# Mutating a nanobody against a putative Se/S carrier protein

An isoleucine at the end of a helix sits at the centre of this binding site. It belongs to the target, a putative Se/S carrier protein-like domain-containing protein from Syntrophomonadaceae, and the binder is a 112-residue nanobody (VHH).

Target sequence: MDKSLFRTNDYCLFTFGSTSHALKAEAHLKRIGANFITIPTLREISASCGLSIKMYCDNREAYYCSIKENNILVDGVYHVTKRGNKLELQKIEGK

Starting nanobody: EVQLVESGGGLVQAGGSLRLSCVASGITISKNLMAWYRQPPGNERDWVATIFKSWISLADSVKGRFTVSRDNAKNTLYLQMNSLEPEDTATYYCWDLKDNIWGQGTLVTVSS

All structures and binding outcomes here are computed, and none is measured. Numbering runs sequentially along each chain and follows no antibody scheme.

The isoleucine is target I32, and at the start the nanobody's L33, W47 and W55 all rest against it. Binder Y37, T50 and S57 hydrogen-bond to the backbone of target R31, I32 and G33, respectively. Each new design adds a mutation to the working design, meaning the best so far, and is compared with it.

## L97→N

Binder L97, in CDR3, lies against target H28. Does L97→N leave the nanobody binding better or worse than the starting design?

Better, by prediction, and N97 enters the working design. It trades the H28 contact for a hydrogen bond to target N70, while binder W95 gains contact with target I32. A small amide probably suits this polar neighbourhood better than leucine does.

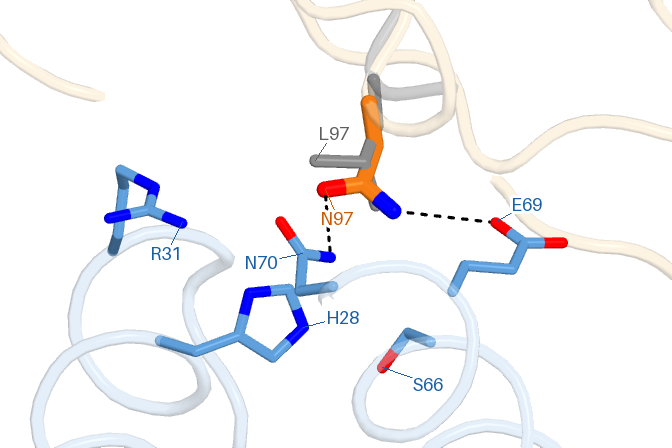
L97→N near target H28, R31 and N70, with the old side chain gray, the new one orange and target residues blue. Each close-up shows one of several predicted models, with close polar atoms joined by dashes; the text counts only contacts that most of the models share.

## L58→Y

Binder L58, in CDR2, has no lasting contact with the target. How does L58→Y change predicted affinity?

It probably leaves it unchanged, so L58 stays. Tyrosine finds no steady partner either, which suggests that this position lies outside the interface.

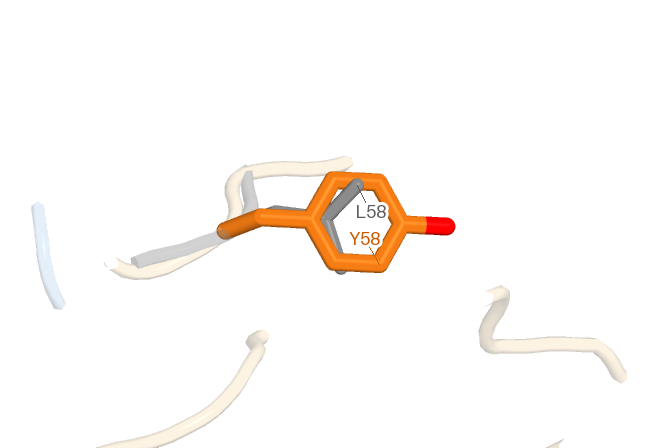
L58→Y, with no target residue close enough to draw.

## N97→R

Binder N97 hydrogen-bonds to target N70. In terms of binding, is N97→R an improvement or a regression?

A large predicted regression, and N97 stays. The nanobody cannot be placed reliably on the target, so its contacts are unknown. Arginine may be too long for the space that asparagine occupies.

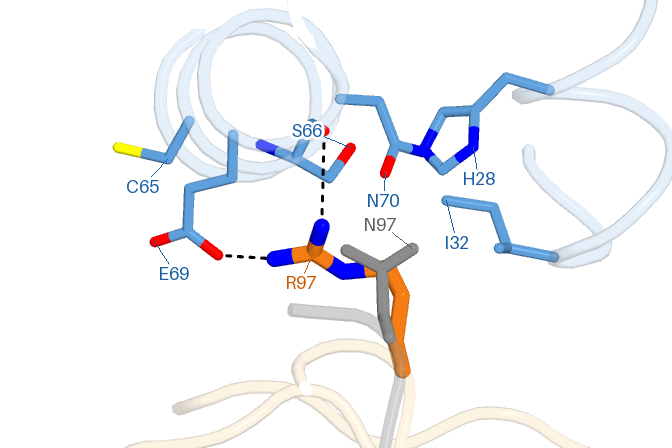
N97→R near target H28, E69 and N70.

## K53→H

Binder K53, in CDR2, only grazes target C65. Is binding better or worse with K53→H?

Neither: modelled binding looks about equal, and K53 remains. Histidine makes no lasting contact, so the light touch it replaces probably contributes little in this design.

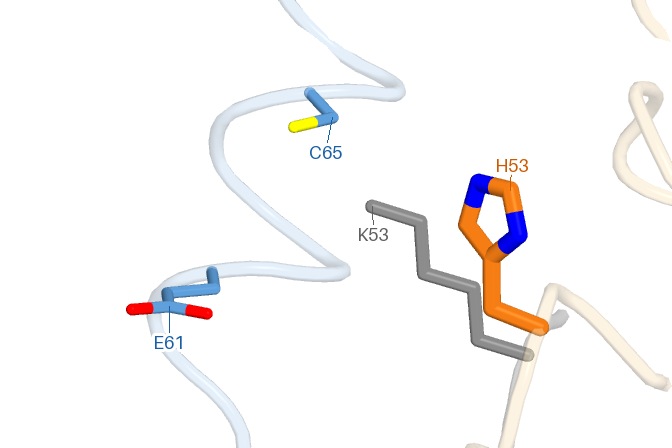
K53→H near target E61 and C65.

## K98→L

Binder K98, in CDR3, just brushes target E69. What does K98→L do to affinity?

It is predicted to lower it, so K98 is kept. Leucine brushes E69 too, and the contacts do not explain the loss. One possibility is that lysine's positive charge attracts the glutamate even without close contact.

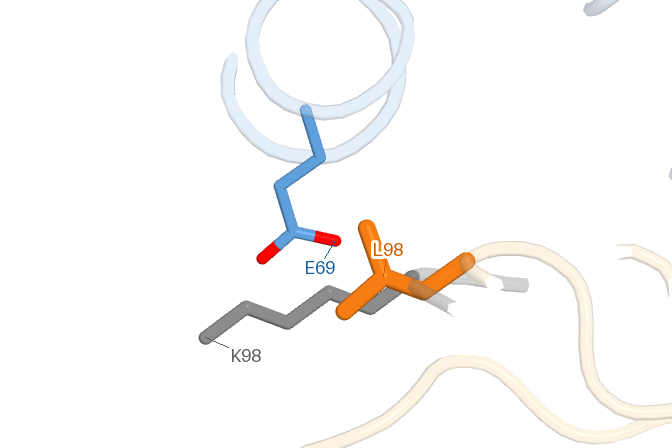
K98→L near target E69.

## F52→L

Binder F52, in CDR2, rests on target A62 and C65. Is F52→L a step forward or back for binding?

A long step back in the prediction, and F52 stays. No dependable bound arrangement emerges. Leucine is still hydrophobic, but it probably cannot cover the helix as a flat ring does.

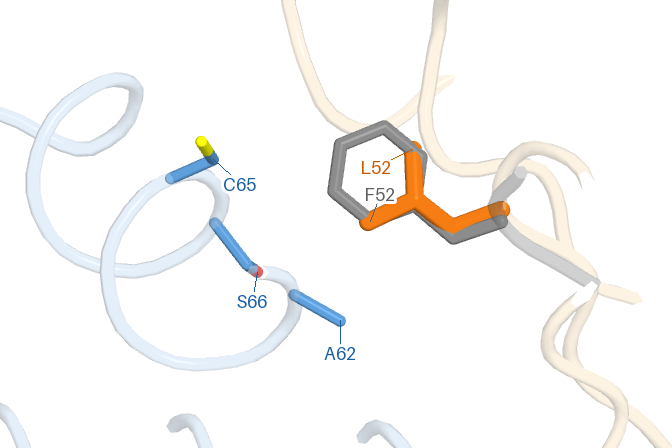
F52→L near target A62, C65 and S66.

## S57→F

Binder S57, in CDR2, hydrogen-bonds to the backbone of target G33. Does S57→F make the nanobody bind better or worse?

Far better, as computed, and F57 joins the working design. The ring settles against target A62 and Y63, probably burying enough surface to outweigh the lost hydrogen bond.

Its binder neighbours shift too. F52 leaves target A62 and reaches E69, W55 gives up target I32 and A34 and gains E61, and K53 forms a salt bridge with target E69. Some of the benefit may come from this reseating of CDR2 along the helix.

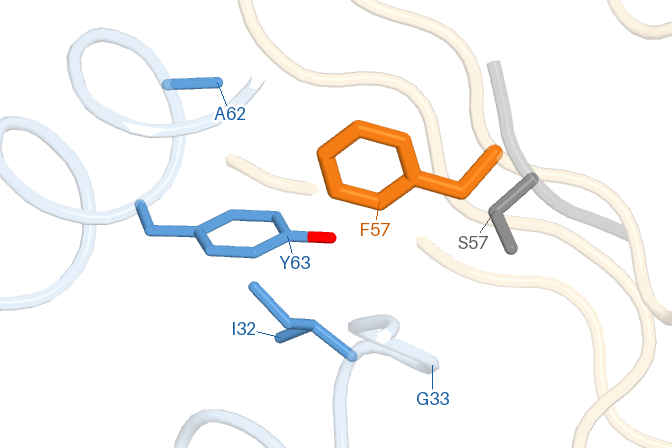
S57→F near target I32, G33, A62 and Y63.

## F57→R

Binder F57 now lies against target A62 and Y63. How does F57→R change affinity?

The expected affinity falls sharply, so F57 stays. The variant's placement is uncertain, but a flexible, charged side chain is likely a poor substitute for a ring on this largely nonpolar patch.

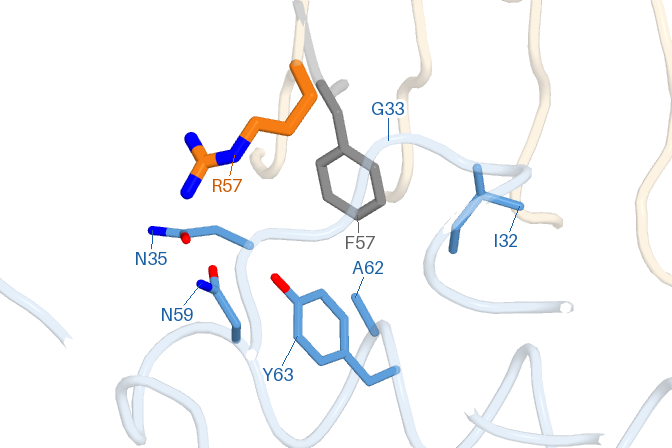
F57→R near target I32, N59, A62 and Y63.

## N97→G

The amide of binder N97 hydrogen-bonds to target N70. Is N97→G an improvement or a regression over the working design?

A regression in modelled binding, and N97 is retained. Glycine has no side chain and keeps no steady contact with the target. The missing hydrogen bond is the likely cost, perhaps along with a floppier CDR3.

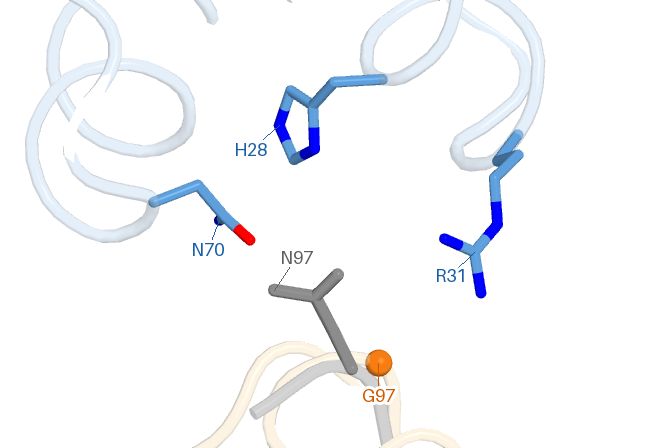
N97→G near target H28, R31 and N70.

## N97→R alongside F57

Binder N97 still pairs with target N70. With F57 now in the nanobody, does N97→R leave binding better or worse?

Far worse again, by prediction, so N97 stays. As before, no trustworthy complex results. The repeat suggests that arginine's size or charge is a local problem, whether binder position 57 holds serine or phenylalanine.

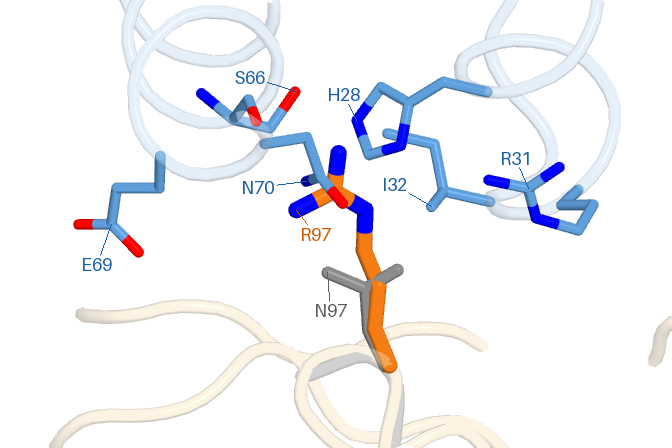
N97→R laid onto the earlier design's pose, near target H28, E69 and N70.

## L33→S

Binder L33, in CDR1, sits against target I32. How does predicted affinity respond to L33→S?

It probably drops a long way, and L33 is kept. The bound position becomes uncertain. Small, polar serine presumably leaves the target's isoleucine without an important hydrophobic partner.

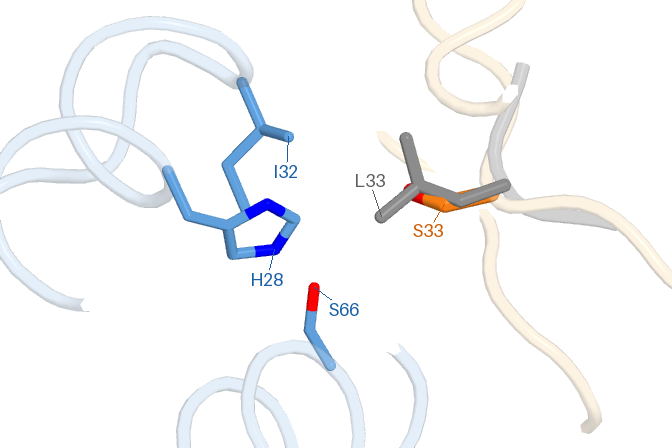
L33→S near target H28, I32 and S66.

## F52→Y

Binder F52 now spans target C65, S66 and E69. For binding, is F52→Y an improvement or a regression?

Neither: it is predicted to perform on par, and F52 remains. Tyrosine keeps the same packing and adds hydrogen bonds to target E69 and the backbone of C65. These may only repay the cost of taking the hydroxyl out of water.

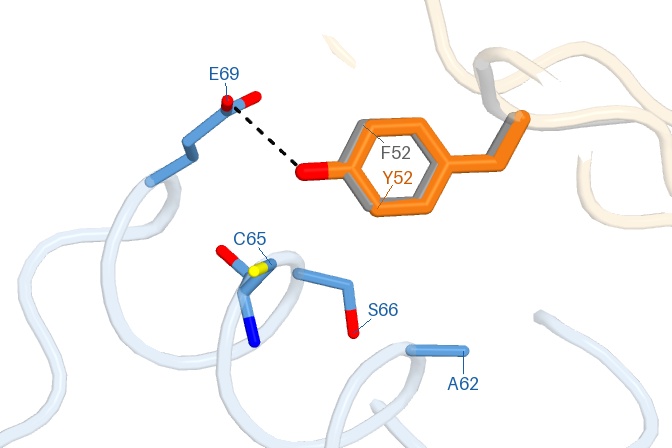
F52→Y near target C65, S66 and E69.

## F57→Y

The ring of binder F57 meets target A62 and Y63. Does the nanobody bind better or worse after F57→Y?

Far worse in the computation, so F57 stays. There is no reliable structure from which to read contacts. Tyrosine differs only by a hydroxyl, which here may lack room or a hydrogen-bond partner.

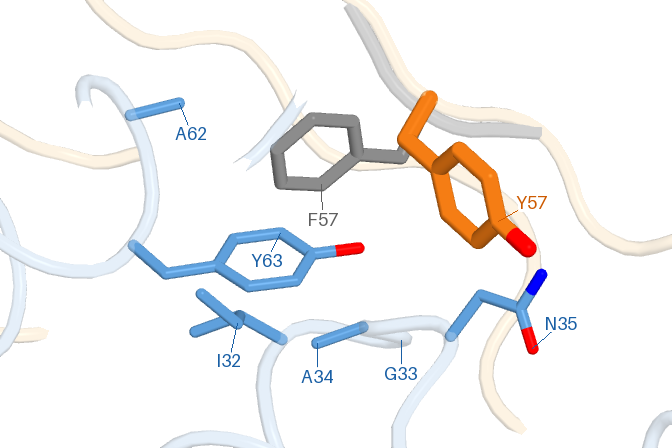
F57→Y laid onto the earlier design's pose, near target G33, A34, A62 and Y63.

## F52→R

Binder F52 touches target C65, S66 and the acidic E69. How does F52→R change affinity?

It is expected to lower it greatly, and F52 is kept. The nanobody has no well-defined placement. Any attraction between arginine and E69 apparently fails to make up for losing the ring.

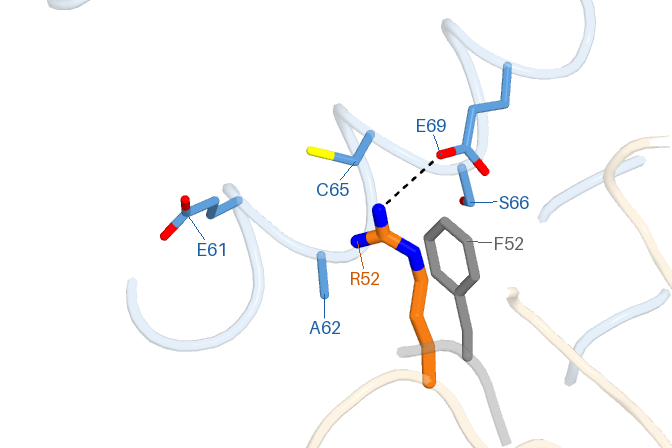
F52→R near target E61, C65, S66 and E69.

## W55→L

Binder W55, in CDR2, covers target E61, A62 and C65. Is W55→L a gain or a loss for binding?

A large predicted loss, so W55 stays. How this variant would sit on the target is unclear. Leucine is probably too small to cover the turn of helix that tryptophan spans.

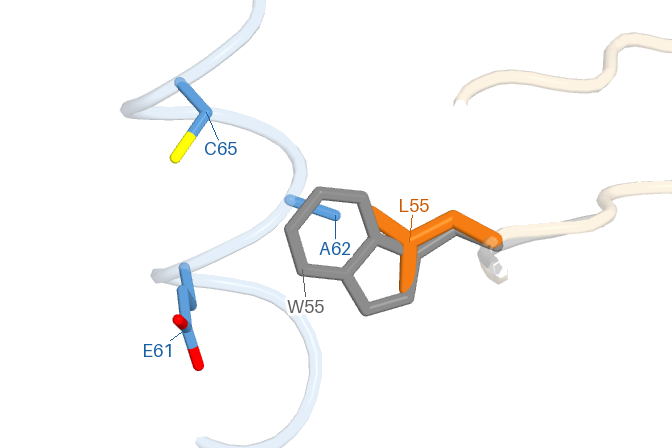
W55→L laid onto the earlier design's pose, near target E61, A62 and C65.

## F52→M

Binder F52 lies along target C65, S66 and E69. Does F52→M leave binding better or worse than in the working design?

Far worse, as modelled, and F52 remains. Methionine touches the same residues, so the contacts alone do not account for the drop. A flexible chain may fit them less snugly than a rigid ring.

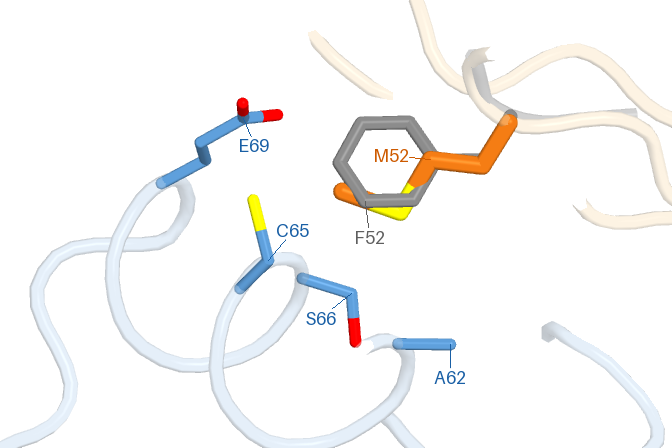
F52→M near target C65, S66 and E69.

## F52→W

The phenyl ring of binder F52 rests on target C65, S66 and E69. What does F52→W do to predicted affinity?

It probably lowers it steeply, so F52 stays. The same target residues remain in contact, leaving the cause unclear. Since tyrosine is tolerated, the position seems to suit a six-membered ring better than tryptophan's wider, fused one.

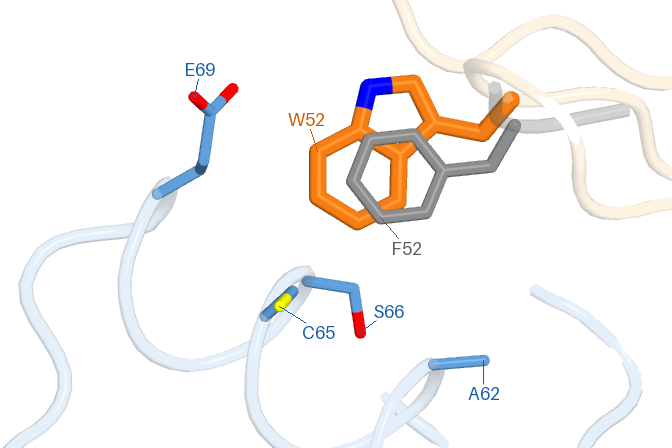
F52→W near target C65, S66 and E69.

## K53→R

Binder K53 forms a salt bridge with target E69. In terms of binding, is K53→R an improvement or a regression?

A predicted improvement, and R53 is carried forward. Arginine keeps the salt bridge and also leans on target C65. Its broad guanidinium group probably lets it add packing while preserving the charge pair.

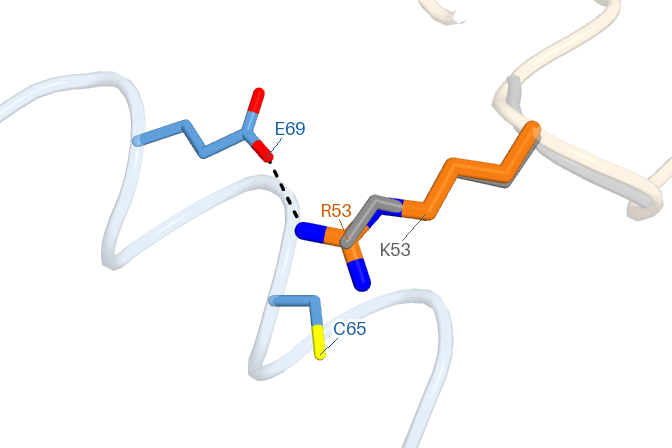
K53→R near target C65 and E69.

## L97→N + S57→F + K53→R

The best design overall carries these three mutations. It is predicted to bind far better than the starting nanobody, and its interface is modelled with confidence.

Final sequence: EVQLVESGGGLVQAGGSLRLSCVASGITISKNLMAWYRQPPGNERDWVATIFRSWIFLADSVKGRFTVSRDNAKNTLYLQMNSLEPEDTATYYCWDNKDNIWGQGTLVTVSS

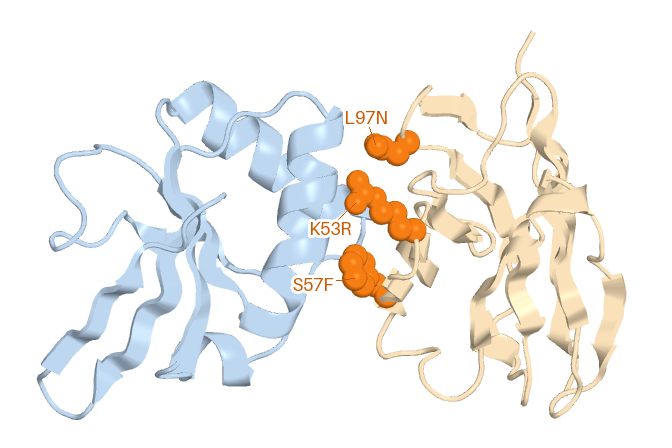
The whole final complex, with the target pale blue, the binder pale orange and the side chains from L97→N + S57→F + K53→R as orange spheres.

## What this target wants from a binder

The predictions favor hydrophobic cover for target I32, supplied by binder L33 with W47 and T50 beside it. Binder Y37, W47 and T50 hydrogen-bond to the backbone at target R31 and I32, and binder W95 rests on R31, though no mutation tests these four positions.

Along the target helix from E61 to N70, they favor aromatic CDR2 side chains of particular shapes: phenylalanine at binder position 57, tryptophan at 55, and phenylalanine or tyrosine at 52. The helix's polar end is best served by binder R53 facing target E69 and binder N97 facing target N70, with lysine kept at binder position 98.

The predictions argue against serine at binder position 33, leucine at 55 or 98, arginine or tyrosine at 57, and arginine or glycine at 97. At 52, leucine, methionine, arginine and tryptophan all fare badly. Even a small change depends on its surroundings: the same added hydroxyl is predicted to be harmless at 52 and very costly at 57.